A methionine set in a helix, beside a proline and one turn from an isoleucine, marked the centre of the site addressed on the target, an EthD domain-containing protein from an Acidobacteriota bacterium. The binder was a helical minibinder of 66 residues. All structures and changes in binding described here were computed from modelled interfaces, and none was measured.

Target sequence: MRARQGDRLMSSNSKVTPAIRRRTLIGLAGLAASASALKMAWGAEPGPFVIKRASLLQRKPGISHEEFVKHWVEIHAPMARACPGIGRYALTIVKSASTRKDVAPYEIQVDGIAELWFKSQADFDAYSNSAATKRLRDDGATFIGREIDFITEEQVIIS

Starting binder: MSEEKKKKLLDILNTIQEGVLGEDPTKEEQLEFYEKFIESHKDSKYEYIKGLVEVAIKEKEKLEKQ

The predicted pose of the binder on its target:
Amino acid sequence: MRARQGDRLMSSNSKVTPAIRRRTLIGLAGLAASASALKMAWGAEPGPFVIKRASLLQRKPGISHEEFVKHWVEIHAPMARACPGIGRYALTIVKSASTRKDVAPYEIQVDGIAELWFKSQADFDAYSNSAATKRLRDDGATFIGREIDFITEEQVIIS
Amino acid sequence: MSEEKKKKLLDILNTIQEGVLGEDPTKEEQLEFYEKFIESHKDSKYEYIKGLVEVAIKEKEKLEKQ
């Protein structure tokens, strides 16, 4: 049985940008002729999560991809499970990369994509400010060589 | 290694254990965690991981004496 960190700690809600955009669009969909088109434009119902943080991670020089993944799975990820506020956490391990002939490629090495979901701004703040998360960031600095983080709006089309 | 560094590594190890085992693990679950952690990382060449293994060995020994 998997223990979920922070699900009882972060029951309160907060305002987030994705919810505001969705409500504005639904308000326009109140015009009868466009309701189904606006529903299709939104694609799928939003999940229970209001914030998704996605990070592109490159391993530190001197370690292998396999060593990066081992550290991430066996050390870093358990530390993340101990953090408050996280509603879902996924390790997206890069297995291969390819490019298209018809689109200019990025020249970037990515070993993993960290994906964290939060049910509210309060949950995200609890995560961000916790001692466990400080330890998590300190651990990350030992095996991550480059990182960029995105706060994203996720629109689920097929679930 | 310094006592400050040992404390920091112990905090990290305890955080890893909490993530793996959750709350209120049994003595047997804790011992298994240390055994698996040590076995998985004992040959690491990285000083940070070597430090975690060293702390895990000491924590396992302490728990065995209880």
């Amino acid at each position: 049985m998997r223990a979920r960190q922070g699900d009882r700690l972060m029951s309160s809600n907060s305002k987030v940008t994705p919810a505001i955009r969705r409500r504005t669009l639904i308000g326009l969909a109140g015009l009868a002729a466009s309701a189904s088109a606006l529903k299709m434009a939104w694609g799928a119902e939003p999940g229970p999560f209001v914030i998704k943080r996605a990070s592109l991670l490159q391993r530190k020089p001197g370690i292998s991809h396999e060593e990066f993944v081992k550290h991430w799975v066996e050390i870093h990820a358990p530390m993340a499970r101990a953090c408050p506020g996280i509603g879902r956490y996924a390790l997206t391990i890069v297995k291969s990369a390819s490019t298209r002939k018809d689109v200019a490629p990025y020249e970037i090495q990515v070993d993993g994509i960290a994906e964290l979901w939060f049910k509210s701004q309060a949950d995200f703040d609890a995560y961000s400010n916790s001692a466990a998360t400080k330890r998590l960031r300190d651990d990350g600095a030992t095996f991550i060589g480059r990182e960029i983080d995105f706060i994203t709006e996720e629109q689920v089309i097929i679930s | 290694m310094s006592e400050e560094k040992k404390k920091k590594l112990l905090d990290i190890l305890n955080t890893i254990q909490e993530g793996v085992l959750g709350e209120d693990p049994t003595k047997e679950e804790q011992l298994e965690f240390y055994e698996k952690f040590i076995e998985s990382h004992k040959d690491s060449k990285y000083e940070y991981i070597k430090g975690l293994v060293e702390v895990a060995i000491k924590e396992k020994e302490k728990l065995e004496k209880q």

In the starting model, that methionine, M79, formed a nonpolar patch with I75 and P78. From the binder's first helix, I12 and T15 lay against M79, I16 spanned the patch, and V20 met P78. At the margins, binder T15 hydrogen-bonded to target R135, binder E18 rested on target A82, and the backbone of binder G19 bonded to target R81.

On the second helix, S40 and H41 made hydrogen bonds in the region of target K70 and E74, and Y46 in the following loop engaged target G62, I63 and E67. The third helix placed I49 against target H71 and I75, and Y48 among target H71, D139 and T142. Each candidate was made from, and compared with, the best design so far, termed the baseline.

## Candidate 1: I49V

I49V appeared to impair predicted binding to the target. Isoleucine at this position in the binder's third helix had reached both H71 and I75 of the target, whereas valine, shorter by one carbon, reached only I75. Binder E18 also lost its contact with target A82. Less complete packing was the likely cause, and the starting design remained the baseline.

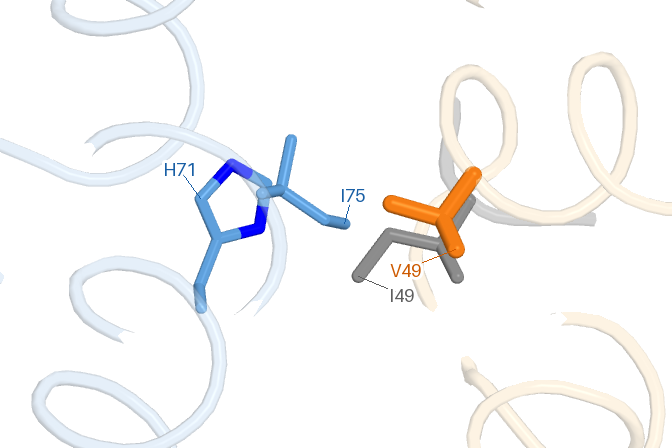
I49V beside target H71 and I75, with the old side chain in gray, the new one in orange and target residues in blue. In every panel, a dashed line is a polar contact in that particular model; the text goes by what most predictions agree on, which may be fewer bonds.

## Candidate 2: E18Q

The modelled affinity of the E18Q variant was seemingly about the same as that of the baseline. Although the binder shifted on the target, glutamine rested on target A82 as glutamate had. This first-helix contact probably depended more on the similar shape of the side chains than on a negative charge. The mutation was not retained.

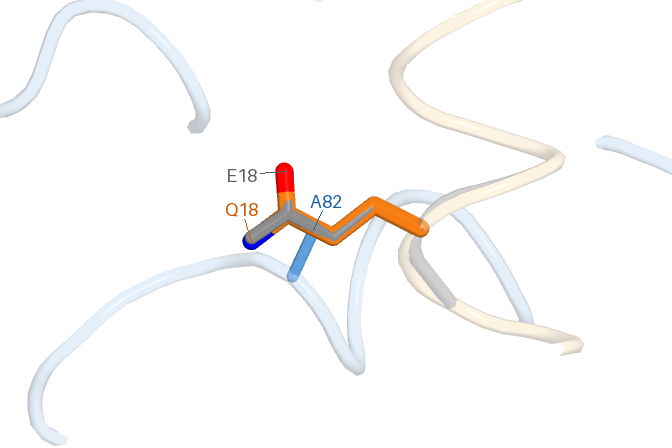
E18Q beside target A82, with the old binder superimposed on the new pose.

## Candidate 3: D11E/I12M/S40R

For variant D11E/I12M/S40R, predicted affinity was higher than for the baseline. In the first helix, I12 had touched only target M79, while the longer, more flexible M12 kept that contact and extended to target R135, D138 and D139. Binder position 11 only grazed target R135 with either acid. In the second helix, R40 preserved the backbone hydrogen bond to target K70 but gave up the serine's side-chain bonds to K70 and E74.

The wider reach of methionine offered a plausible explanation, although no mutation was tested alone and none could be credited individually. All three were carried into the new baseline.

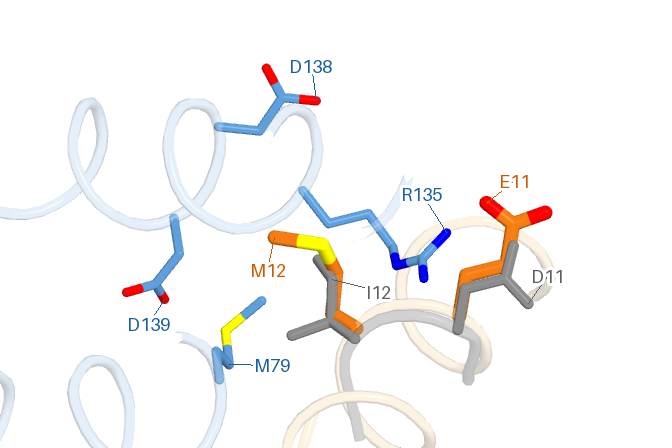
I12M and D11E with target M79, R135, D138 and D139.

## Candidate 4: R40Y

When R40Y was made in this binder, computed binding went down sharply. Tyrosine kept the backbone bond to target K70 and added packing against K70 and E74. However, the binder moved, and its neighbouring H41 lost both its hydrogen bond and its packing with target E74. The ring may have gained its contacts by displacing a more valuable polar interaction. R40 was kept.

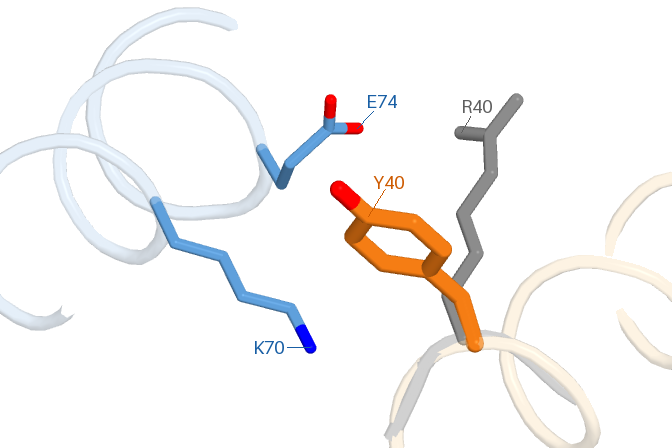
R40Y with target K70 and E74, the old binder being overlaid on the new pose.

## Candidate 5: K36E

K36E appeared to have no appreciable effect on predicted binding. Neither lysine nor glutamate at this second-helix position made lasting contact with the target, which may explain why the charge reversal was tolerated. The pose changed and binder R40 gained a salt bridge to target E74, but no net benefit followed, and the baseline stood.

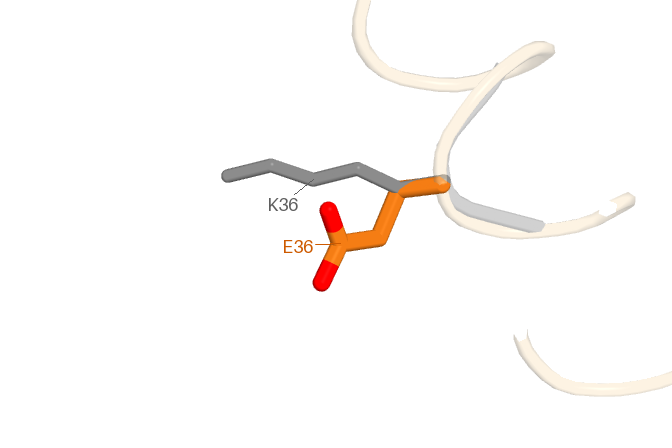
K36E on the binder, with no target residue near enough to be drawn.

## Candidate 6: Y48F

Compared with the baseline, the Y48F variant seemed to have far lower predicted affinity. Binder Y48 had packed against target H71, D139 and T142 while hydrogen-bonding to D139. Phenylalanine preserved the ring and removed only the hydroxyl, yet the binder could no longer be placed reliably on the target. This suggested that the bond from hydroxyl to carboxylate helped anchor the third helix. The mutation was discarded.

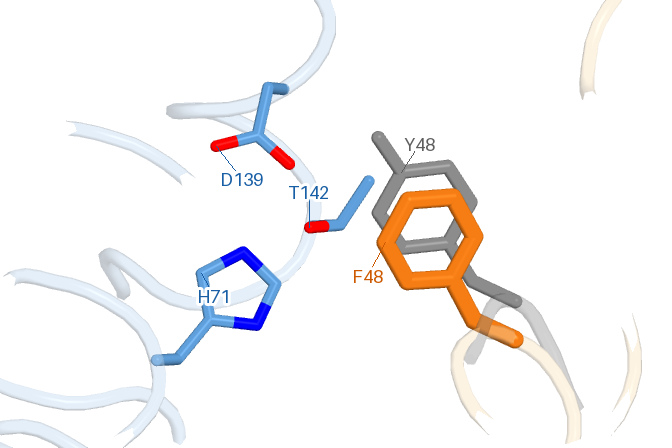
Y48F among target H71, D139 and T142.

## Candidate 7: Y48W

Variant Y48W had a much lower computed affinity than the baseline. Its placement was again uncertain, so no new contacts could be assigned. Tryptophan can donate a hydrogen bond, but from a different position on a bulkier ring, and it probably could not reproduce the tyrosine's fit against target D139. Together, the two substitutions indicated that aromatic character alone was insufficient, and Y48 stayed.

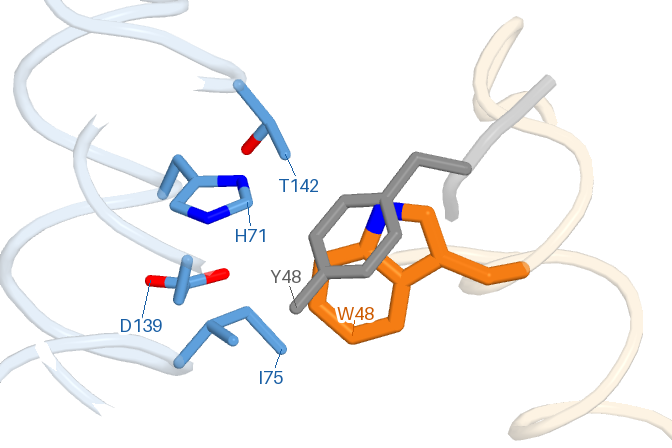
Y48W with target H71, I75, D139 and T142.

## Candidate 8: G19R

Introducing G19R caused a large fall in predicted binding. The glycine had brought the first helix close enough for its backbone to hydrogen-bond to target R81, whereas the arginine variant gave no dependable bound arrangement. A long side chain may have obstructed this close approach, with repulsion from R81 as a possible further cost. The baseline was unchanged.

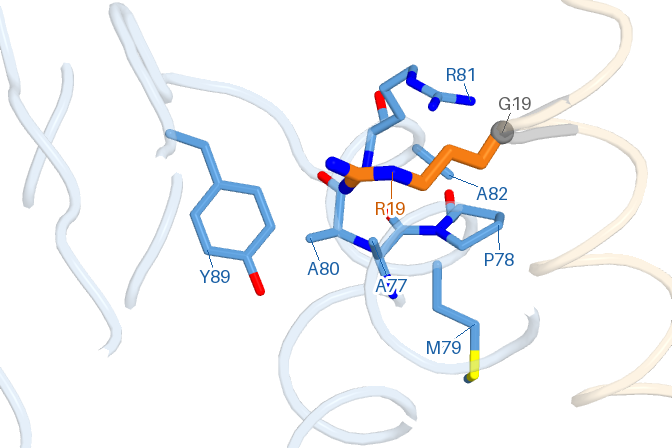
G19R near target P78, M79, R81 and A82, with the variant superimposed on the earlier design's pose.

## Candidate 9: I16L

I16L appeared to improve modelled binding to the target. Leucine covered the same target residues as isoleucine, namely I75, P78 and M79, but the binder settled differently. Its F37 came against target I75, while the backbone bond from G19 to target R81 and the contact of V20 with target P78 were lost.

Leucine branches farther from the backbone and is generally better suited to a helix, so it may have allowed a more comfortable fit over the nonpolar patch. I16L joined the baseline.

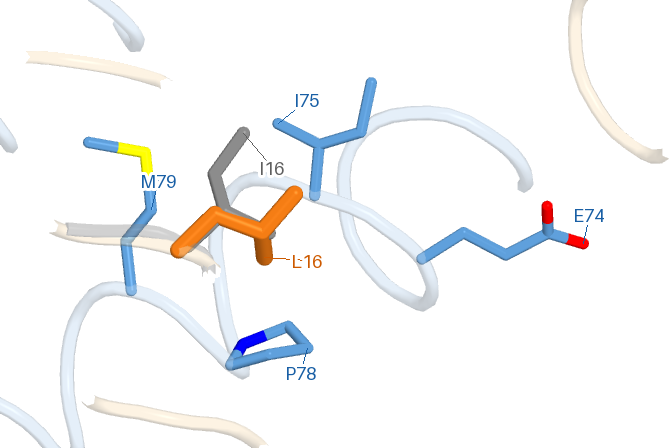
I16L against target E74, I75, P78 and M79, with the old binder overlaid on the new pose.

## Candidate 10: G19Y/L21Y/F37L

The predicted affinity of the G19Y/L21Y/F37L variant was seemingly far below that of the baseline. Beforehand, binder G19 had lightly brushed target P78, R81 and A82, L21 had made no persistent contact, and F37 had leaned on target I75. Afterwards, no trustworthy complex emerged. Crowding at position 19 would agree with the result for G19R, but the other mutations could also have contributed. None was adopted.

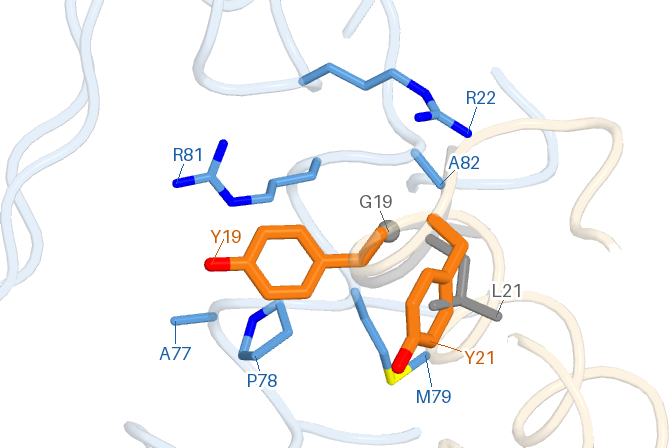
G19Y and L21Y, placed on the earlier design's pose, with target residues including R22, P78, R81 and A82.

## Candidate 11: Y46R

For variant Y46R, computed affinity exceeded that of the baseline. The loop tyrosine had lain against target I63 and E67. Arginine kept the I63 contact and formed hydrogen bonds to target H71 and the backbone of T142, so its aliphatic stem and polar tip plausibly suited this mixed surface.

The accompanying movement took binder K8 away from the like charge of target K134, which may also have helped, and separated binder I49 from target H71 and I75. Y46R was carried forward.

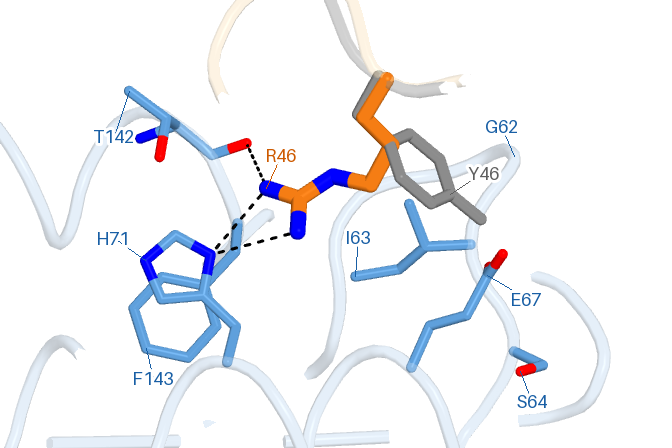
Y46R with surrounding target residues, including I63, E67, H71 and T142.

## Candidate 12: K8L/G19E/E23A

With K8L/G19E/E23A in the binder, predicted binding dropped steeply. In the baseline, binder K8 formed a salt bridge with target D138, G19 skimmed target P78, R81 and A82, and the loop residue E23 had no stable partner on the target. The variant could not be positioned with confidence. The effects were inseparable, although this was another poor result in which glycine 19 had been replaced, now by an acidic residue. The baseline was retained.

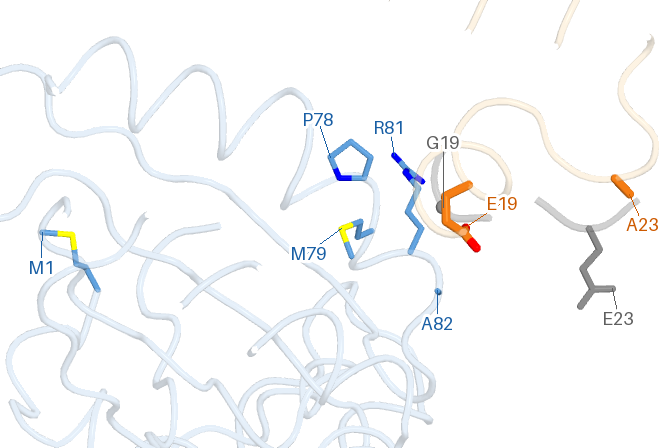
G19E and E23A with target M1, P78, M79, R81 and A82.

## Candidate 13: F37G

F37G appeared to weaken computed binding. The phenylalanine in the binder's second helix had covered target I75, and glycine left nothing to maintain that contact. The loss of nonpolar packing probably accounted for the decline, perhaps together with the tendency of glycine to destabilize helices. F37 was kept.

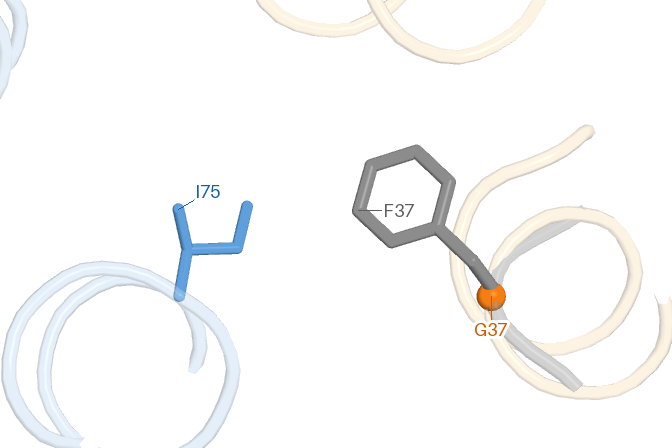
F37G beside target I75.

## Candidate 14: E23R

The E23R variant seemingly matched the baseline in predicted affinity. This binder loop position did not consistently engage the target as either glutamate or arginine. Its tolerance of a charge reversal made E23A a less likely cause of the decline in candidate 12. E23R was not taken forward.

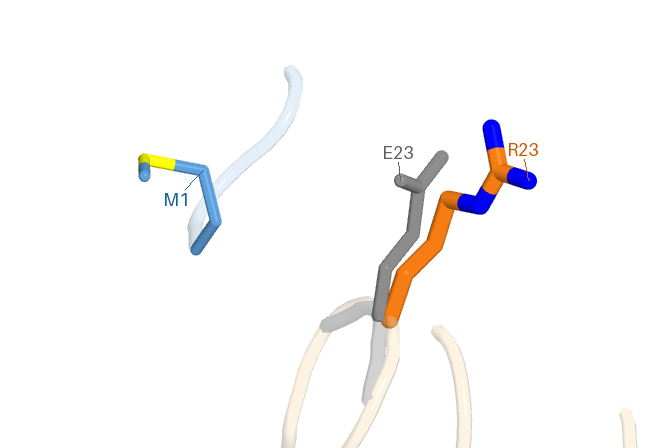
E23R with target M1.

## Candidate 15: R46L

Variant R46L showed lower modelled affinity than the baseline. Leucine still packed against target I63 but could not make the hydrogen bonds to target H71 and the T142 backbone. Binder I49 regained contact with H71, evidently without making up the difference. The result supported the inference that the polar tip of arginine mattered, and R46 remained.

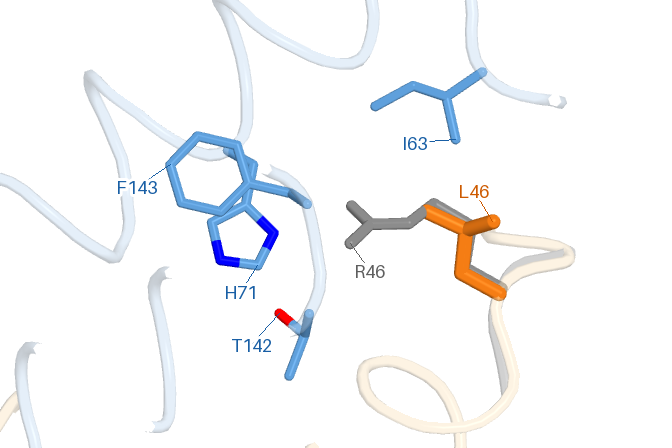
R46L with target I63, H71, T142 and F143.

## Candidate 16: K8E

When K8E was introduced, predicted binding stayed about where it was. Lysine in the first helix had packed against target D138 and formed a salt bridge with it, while glutamate made no sustained contact. The lost contacts did not explain this tolerance, although surface salt bridges often contribute little in water. The result pointed further towards G19E as the liability in candidate 12, without isolating it. The baseline kept K8.

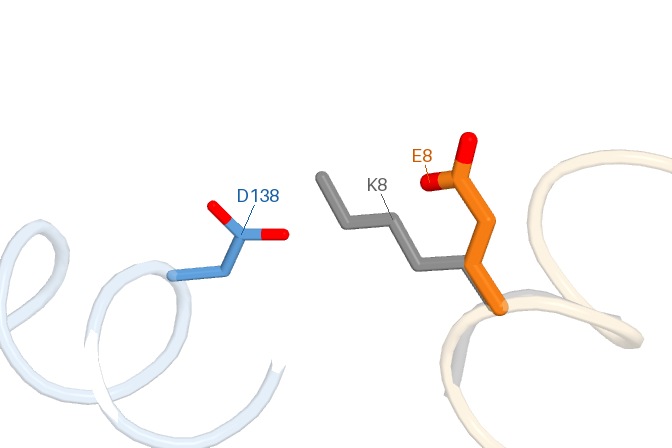
K8E beside target D138.

## The resulting design and the preferences of the site

The best design was candidate 11, which carried D11E/I12M/I16L/S40R/Y46R. Its interface was modelled with confidence, and it was predicted to bind far better than the starting design.

Final binder: MSEEKKKKLLEMLNTLQEGVLGEDPTKEEQLEFYEKFIERHKDSKREYIKGLVEVAIKEKEKLEKQ

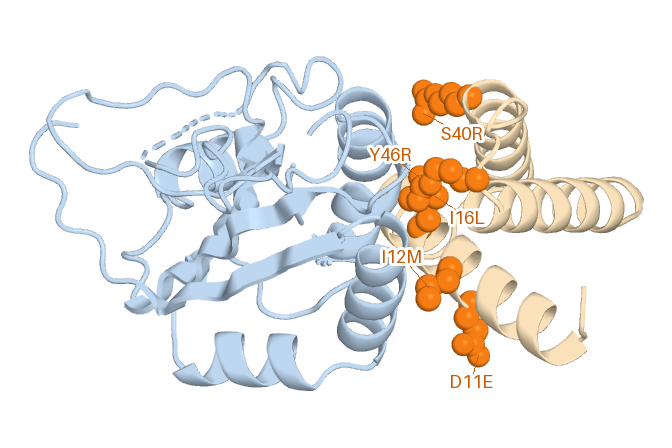
The whole final complex, with the target in pale blue, the binder in pale orange and side chains that differ from the start as orange spheres.

The predictions favored nonpolar coverage of target I75, P78 and M79. Leucine served better than isoleucine at binder position 16, supported by the ring of F37 and by T15 and M12, although methionine was introduced only alongside other mutations. Around this patch, they favored side chains that combined packing with hydrogen bonds: tyrosine at 48 for target D139, arginine at 46 for target H71 and T142, and, on less direct evidence, histidine at 41 for target E74.

The predictions argued against phenylalanine or tryptophan at binder position 48, tyrosine at 40, leucine at 46, glycine at 37 and, in the starting pose, valine at 49. Position 19 was best left as glycine, since every variant with a larger residue there fared far worse. Changes of charge at 8, 18, 23 and 36 made little difference, suggesting that predicted binding at this site depended more on close fit and well-placed hydrogen bonds than on peripheral charge.